Interviewer: The target is the eIF-4F 25 kDa subunit from Steinernema: MDMPPAFSPIEKRALAEDSFKPEDGEKLNMLGNTFVLWYLENERNREWKDCVKEIGAFESVQGCLAVYLAVKPPSNLAFGYDYMLFKEGVKPMWEDENNRNGGRWRVSIESRKNHSYIRTDSYWHDLMEAFVEGHFADSEDILGIVVNRRSKGDKISVWTRDASNEEATERVGKELKKLLGMPKSDKMAYFAHKMEAGQAEM

The starting binder is a nanobody, numbered sequentially along its chain: EVQLVESGGGLVQPGGSLRLSCTASGMSFGFNRMGWYRQAPGNQRELAATILSMGAINYADSVKGRFTISRDKNTVYLQMNSLKPEDTAVYYCHLVRYLPGGPPTEYWGQGTQVTVSS

Computed backbone of the complex, before any changes:
């Protein structure tokens, strides 16, 4: 029995890559960190490590835009797929040494409203800009961002280093809520990765 | 539909200052480059300044140190200081939208006159 081909998030020959390349030797606008974009395939009968794949890395505004244009928007992902954007050296899984004591703010997007996919893409874009440019006060302790494409409602998360730091956690949550301009139908909560139920509500 | 609304032009003496603004409406999200091009009578339209939605800035050599571009969401500003007669031109707001899976799309404002004269 042949398995169907896996969905690919990659845009073939995105024209914007050619129209937005810096010239050889041109100075780049550096971000201060290197970031790695990963995706998670929702494929049955596969080892977990074979489902998490690296798409590309960048350390400049130009690199960020090139990677952004090379992939489909989150709303065009197949259900069960994720994008995960993490600082270099941090794997996009809670077992990583940088994530083990951390947690995540999770934004749940209401799936029953018209145009929920617009909010998924808008939230992802706005969060990516803020994350890579270091706009959060606690930027050093924000390790990655994740978007989950799900049939019951998409999720967008900010992963933080230390779930026990209540003051920093609350500050990140307040800044995230302000950044996204969430309607009342979208929900936000914090979860510690170690299965501790995060009950911080915004 | 995306529309660009420009303001801030006028007449000013050499050494003076003007501030241009341009607001893009009908656009919800996405990476984009906004900026200003200028065209003097009898000349080709040329870049003055651009800014990406993530804040990367590019200036023409002729305006570096005198012009400052900035943005607040979908509004871009051009602060023009130490103006010279050769800065006299029509200034056009320019927007390039970048969306995955397609070519970039361009939009132009109607232009605003800047005149630097004694």
């Amino acid at each position: 029995m042949d398995m169907p081909p896996a969905f690919s998030p990659i845009e073939k020959r995105a024209l914007a890559e050619d129209s937005f390349k810096p010239e050889d030797g041109e100075k780049l606008n550096m971000l201060g960190n290197t970031f790695v974009l990963w995706y998670l395939e929702n494929e049955r009968n596969r080892e977990w490590k074979d489902c998490v794949k690296e798409i590309g890395a960048f350390e400049s505004v130009q690199g960020c835009l090139a990677v952004y244009l090379a992939v489909k928007p989150p709303s065009n992902l197949a259900f069960g797929y994720d994008y995960m954007l993490f600082k270099e050296g941090v794997k996009p899984m809670w077992e990583d040494e940088n994530n083990r004591n951390g947690g995540r703010w999770r934004v749940s997007i209401e799936s029953r409203k018209n145009h929920s996919y617009i909010r998924t893409d808008s939230y992802w874009h706005d969060l990516m800009e803020a994350f890579v440019e270091g706009h959060f006060a606690d930027s050093e302790d924000i390790l990655g961002i994740v978007v989950n494409r799900r049939s019951k409602g998409d999720k967008i998360s900010v992963w933080t280093r230390d779930a026990s730091n209540e003051e920093a956690t609350e500050r990140v949550g307040k800044e995230l809520k302000k950044l996204l301009g969430m309607p009342k139908s979208d929900k936000m909560a914090y979860f510690a990765h170690k299965m501790e139920a995060g009950q911080a509500e915004m | 539909e995306v529309q660009l609304v420009e303001s801030g032009g006028g007449l000013v003496q050499p050494g003076g200052s003007l501030r241009l603004s341009c607001t893009a409406s009908g656009m919800s999200f996405g990476f984009n480059r906004m900026g200003w091009y200028r065209q003097a009578p009898g000349n080709q339209r040329e870049l003055a300044a651009t800014i990406l939605s993530m804040g990367a800035i590019n200036y023409a050599d002729s305006v570096k140190g005198r012009f400052t571009i900035s943005r607040d969401k979908n509004t871009v500003y051009l602060q023009m200081n130490s103006l010279k007669p050769e800065d006299t031109a029509v200034y056009y707001c320019h927007l390039v939208r970048y969306l995955p899976g397609g070519p970039p799309t361009e939009y132009w404002g109607q232009g605003t006159q800047v005149t630097v004269s004694s």

How does it sit?

Designer: All three CDR loops meet a largely helical surface. In CDR1, F29 lies against target D121 and S122, and F31 against L65, Y68, H125 and E129. In CDR2, S53 hydrogen-bonds to target E129, with M54 and A56 beside V61. In CDR3, Y98 covers target F20, L65 and L69, while P100 meets Y68, L69 and P73. Every structure and binding outcome here is computed, not measured.

Interviewer: What does M54->K + A56->S + P100->N do?

Designer: Computed binding goes down, and the model cannot place this variant reliably. Three nonpolar contact residues become polar, which may cost hydrophobic burial, though their effects cannot be separated.

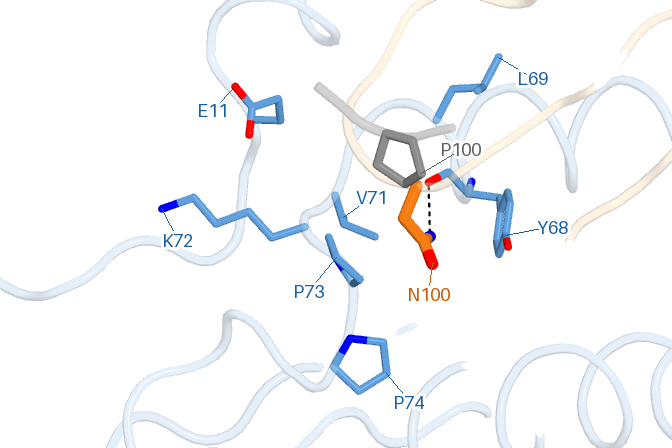
P100->N near target Y68, L69 and P73, with the old side chain gray, the new one orange and target residues blue. Only one of the repeated predictions is pictured each time, with dashes for its possible hydrogen bonds; the text counts only contacts that most of the models share.

Interviewer: And G101->R + G102->V, in CDR3?

Designer: It is a poorer predicted binder. Position 101 trades a glancing contact with target E11 for one with K72, and 102 still holds nothing steadily. The loop may lose flexibility for little return.

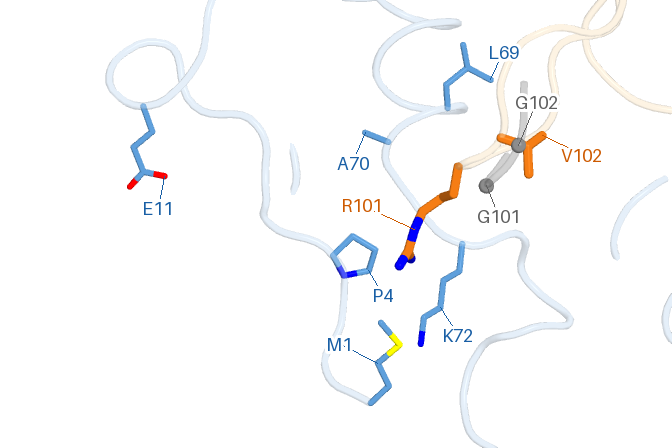
G101->R + G102->V near target E11 and K72.

Interviewer: How about F29->W + G101->A?

Designer: Computed binding falls sharply, with no dependable placement. Tryptophan may be too bulky for the spot beside target D121 and S122, or the loop may resist alanine.

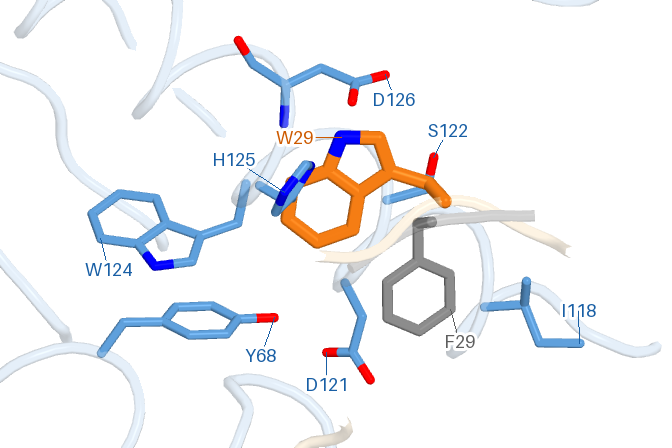
F29->W, overlaid on the earlier pose, near target D121 and S122.

Interviewer: P100->R + G101->F?

Designer: That is predicted to weaken binding greatly, and the pose is unresolved. Two large side chains replace a compact turn beside target Y68 and P73, so crowding is plausible.

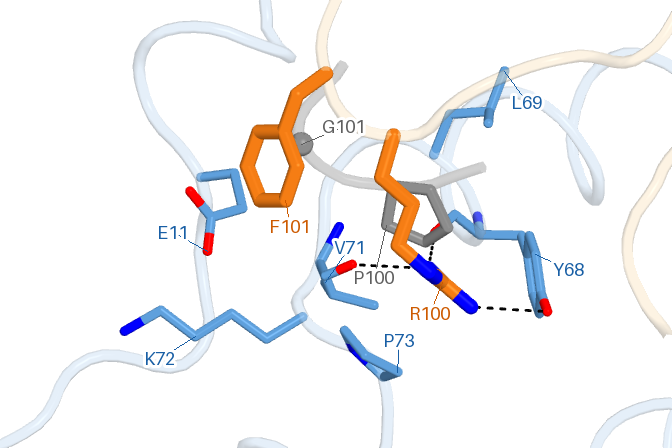
P100->R + G101->F near target Y68, L69 and P73.

Interviewer: What about R33->K alone, in CDR1?

Designer: It is a far poorer predicted binder, with no trustworthy pose. The arginine only grazes target F20, so contacts do not explain this. Keeping the positive charge is not enough.

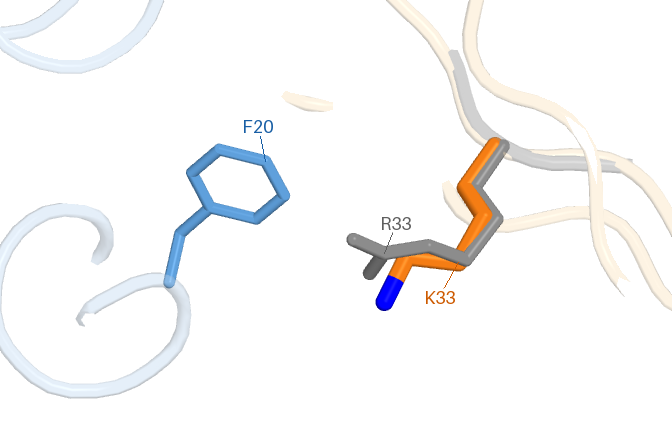
R33->K, overlaid on the earlier pose, near target F20.

Interviewer: And S53->T + P100->H + G102->S?

Designer: Computed binding goes up, making this the incumbent, the design that later changes build on. H100 keeps proline's contacts with target Y68 and P73 and adds hydrogen bonds to the backbone of Y68 and V71, which proline's side chain cannot make. The backbone of S102 bonds to target S19, while T53 loses serine's bond to E129. Binder L52 also reaches target L65. The new bonds may outweigh the losses, but no single change can claim the gain.

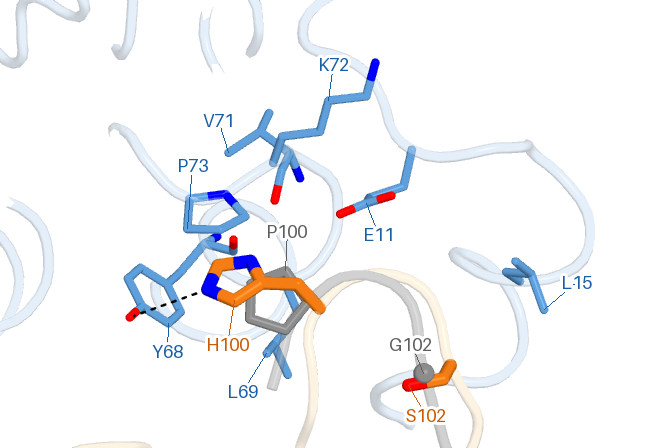
P100->H + G102->S near target Y68, V71 and P73.

Interviewer: What does G101->L do on that background?

Designer: It is predicted to strengthen binding and is kept. Glycine only skimmed the surface, whereas leucine rests against target A70, V71 and K72, and its backbone hydrogen-bonds to S19 and L69. That probably anchors the loop.

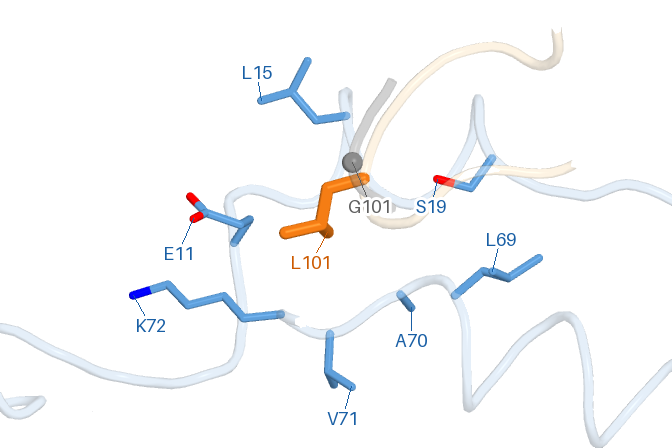
G101->L near target S19, L69, A70, V71 and K72.

Interviewer: Then M54->N + L101->E?

Designer: Computed binding drops steeply, and the nanobody sits differently. Position 54 leaves target V61, E129, V132 and E133 for Y68 and P73, while E101 has no lasting contact. Losing two hydrophobic side chains may undo the original arrangement.

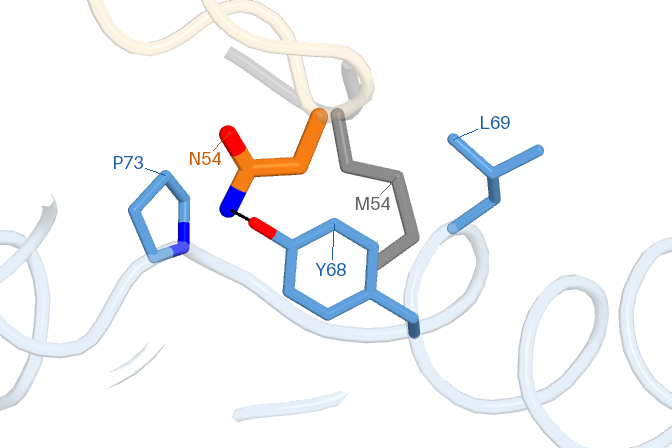
M54->N near target Y68 and P73, with the old binder overlaid on the new pose.

Interviewer: And L101->Q by itself?

Designer: Computed binding is about level, so leucine stays. Glutamine keeps both backbone bonds and the contacts with target A70 and V71, and adds hydrogen bonds to the backbone of P9 and A70. This position apparently need not be hydrophobic.

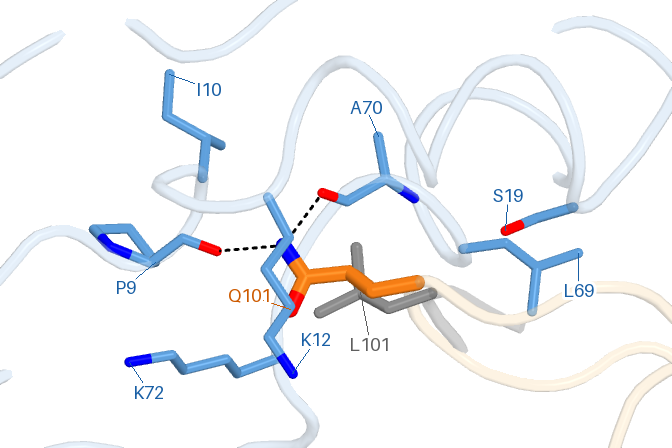
L101->Q near target P9, S19, L69 and A70.

Interviewer: F31->V + H100->V + L101->V?

Designer: This is a much poorer predicted binder, and its position is uncertain. Valine is probably too short to span target L65, Y68, H125, M128 and E129 as F31 does, and it cannot make histidine's side-chain bonds. Any of the three changes could contribute.

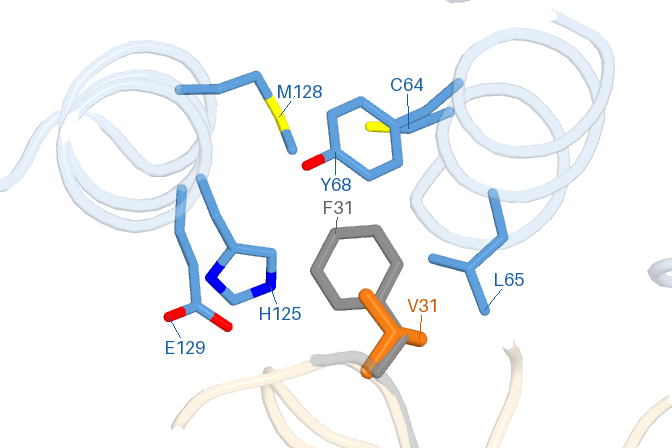
F31->V, overlaid on the earlier pose, near target L65, Y68 and H125.

Interviewer: What happens with A56->F + L101->F?

Designer: Computed binding goes far down, without a settled pose. Rigid rings may not fit where alanine meets target N29 or where leucine meets A70 through K72.

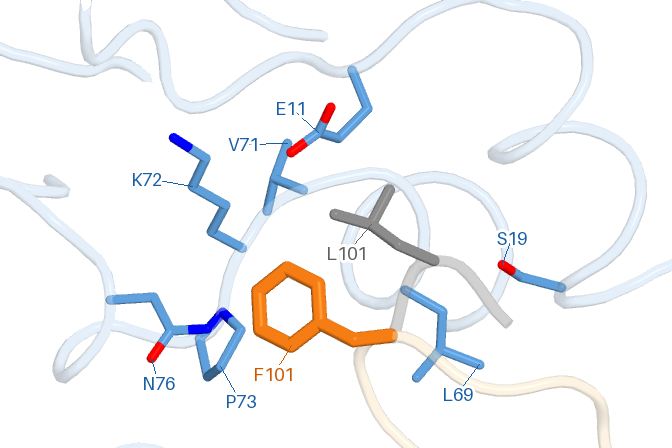
L101->F, overlaid on the earlier pose, near target L69, V71 and K72.

Interviewer: And R33->K + Y98->E?

Designer: The pair is predicted to weaken binding severely, leaving no reliable pose. In the incumbent, R33 forms salt bridges with target E23 and E26, which lysine might not reproduce. Glutamate at 98 would also put charge against hydrophobic target F20 and L69.

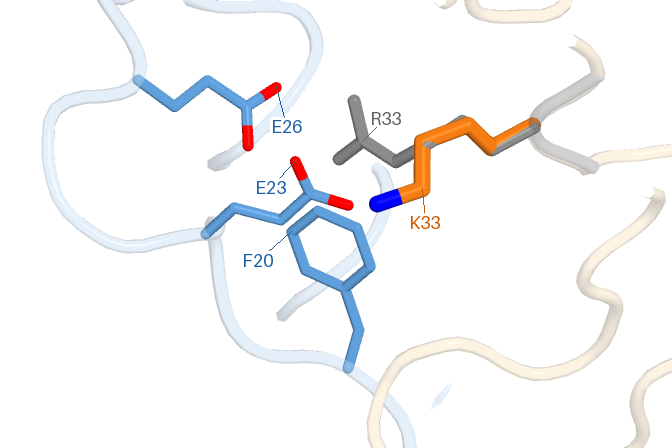
R33->K, overlaid on the earlier pose, near target E23 and E26.

Interviewer: L52->G, in CDR2?

Designer: Computed binding plunges, and the model finds no convincing placement. Leucine lies against target F20 and L65. Removing its side chain probably leaves a hydrophobic gap and may loosen the loop.

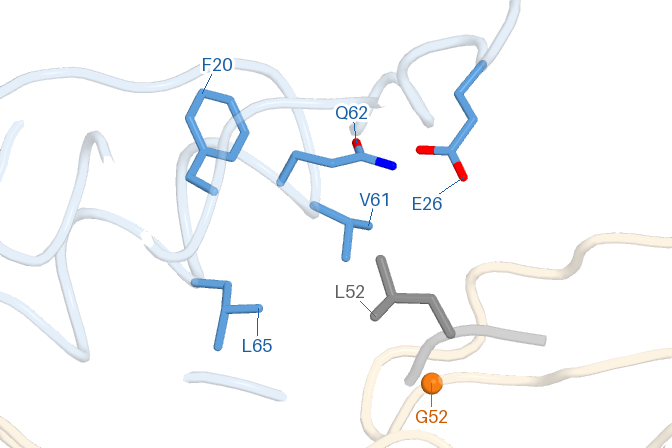
L52->G near target F20, V61 and L65.

Interviewer: What about M54->R + G55->L?

Designer: It is a better predicted binder and becomes the incumbent. R54 gives up methionine's contacts and lies against target H135. Where glycine just brushed target N29, L55 bonds to it through the backbone and leans on E133. Binder T53 also gains a hydrogen bond to E133. The benefit may come from reseating the whole loop, and no salt bridge appears for the new arginine.

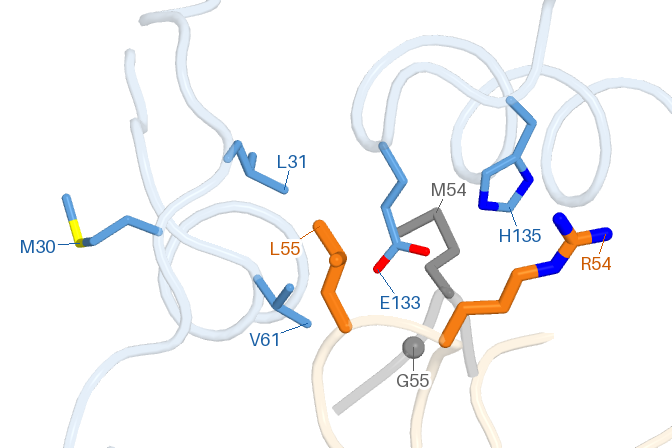
M54->R + G55->L near target L31, E133 and H135, with the old binder overlaid on the new pose.

Interviewer: And S102->R?

Designer: Computed binding hardly moves, so serine remains. In this background neither residue has a persistent target contact, which may explain the tolerance.

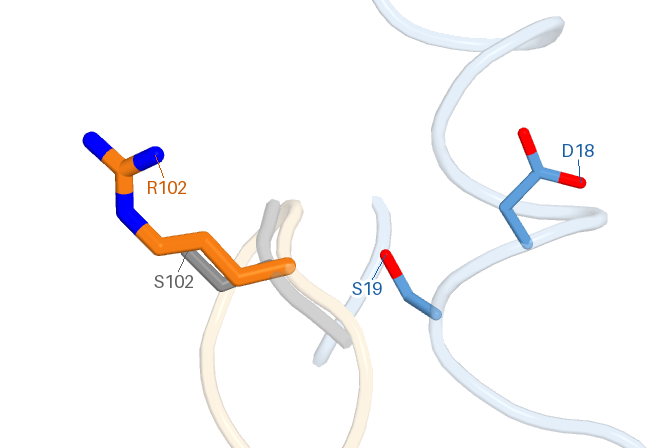
S102->R near target D18 and S19.

Interviewer: S28->G, in CDR1?

Designer: Predicted binding is essentially unchanged, and the incumbent stands. Neither residue engages the target steadily. The backbone of binder F31 regains a bond to target H125, without evident benefit.

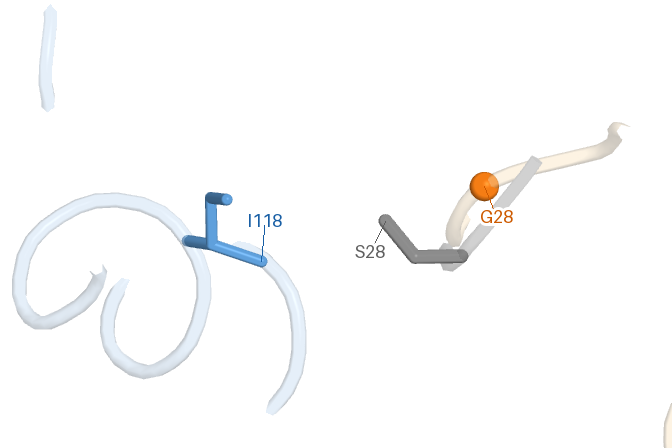
S28->G near target I118.

Interviewer: How does Y98->F + L101->G fare?

Designer: Computed binding rises, and both changes are kept. F98 retains target L65 and L69 but loses F20. G101 surrenders leucine's packing and its backbone bond to target L69. These losses do not explain the gain. Shedding the hydroxyl may suit the hydrophobic patch, or glycine may now relax the loop.

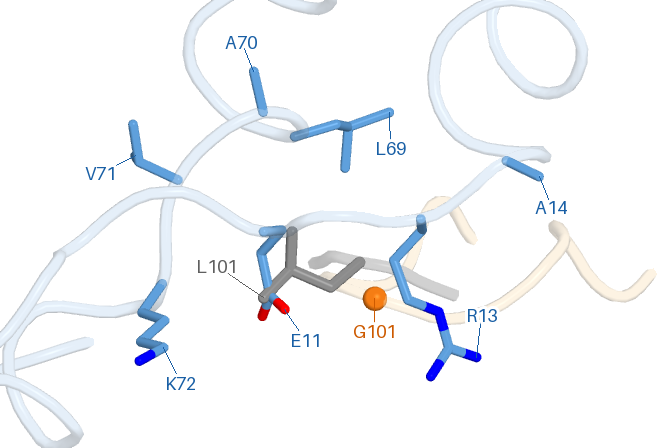
L101->G near target E11, R13 and L69.

Interviewer: And L55->G + H100->P?

Designer: Restoring these starting residues is predicted to weaken binding drastically, and the pose becomes uncertain. Glycine cannot supply leucine's contacts with target L31 and E133, and proline cannot supply histidine's bonds to Y68 and V71. At least one of the two seems important here.

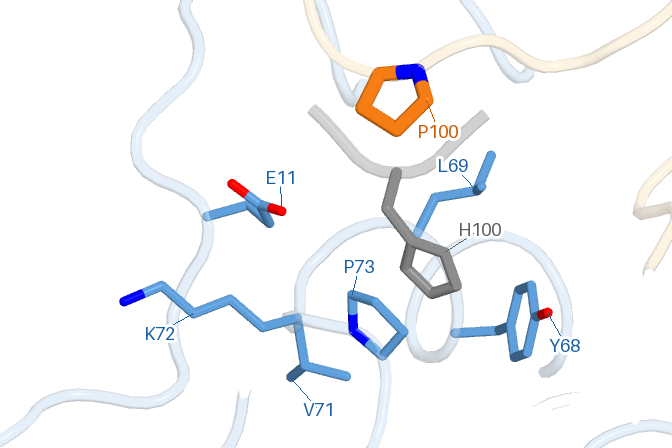
H100->P, overlaid on the earlier pose, near target Y68, V71 and P73.

Interviewer: Which design comes out best overall?

Designer: The one carrying S53->T + M54->R + G55->L + Y98->F + P100->H + G102->S, with glycine back at 101. It is a far better predicted binder than the start, with a confidently modelled interface. Its sequence is: EVQLVESGGGLVQPGGSLRLSCTASGMSFGFNRMGWYRQAPGNQRELAATILTRLAINYADSVKGRFTISRDKNTVYLQMNSLKPEDTAVYYCHLVRFLHGSPPTEYWGQGTQVTVSS

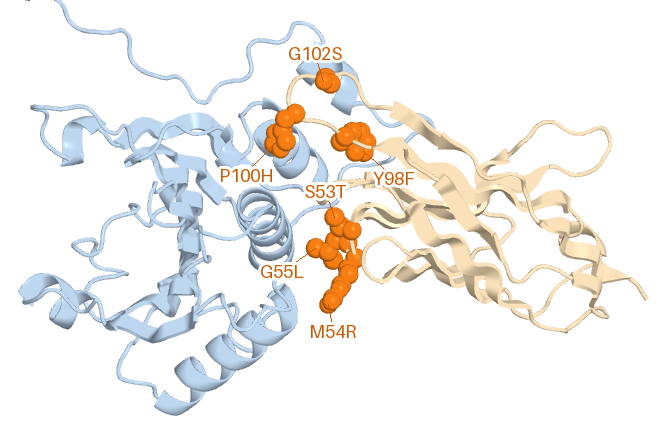
The final complex, with the target pale blue, the binder pale orange and side chains that differ from the start as orange spheres.

Interviewer: So what does this target want from a binder?

Designer: The predictions favor aromatic rings at binder 31 and 98 over the target's L65, Y68 and L69 patch, with F29 beside D121 and S122, and leucine at 52. They favor histidine at 100, whose ring can both pack and hydrogen-bond around target Y68 and V71. In CDR2, they favor T53, R54 and L55 together around target E133, with a small A56 beside them. Framework K73 adds a salt bridge to target D126.

Binder 28 and 102 look tolerant, and 101 accommodates glycine, leucine or glutamine, depending on context. The predictions argue against stripping the side chain from 52 or replacing R33 with lysine. Less certainly, since these changes come only in combinations, they disfavor shrinking F31, putting charge at 98, and placing bulkier rings at 29, 56 or 101.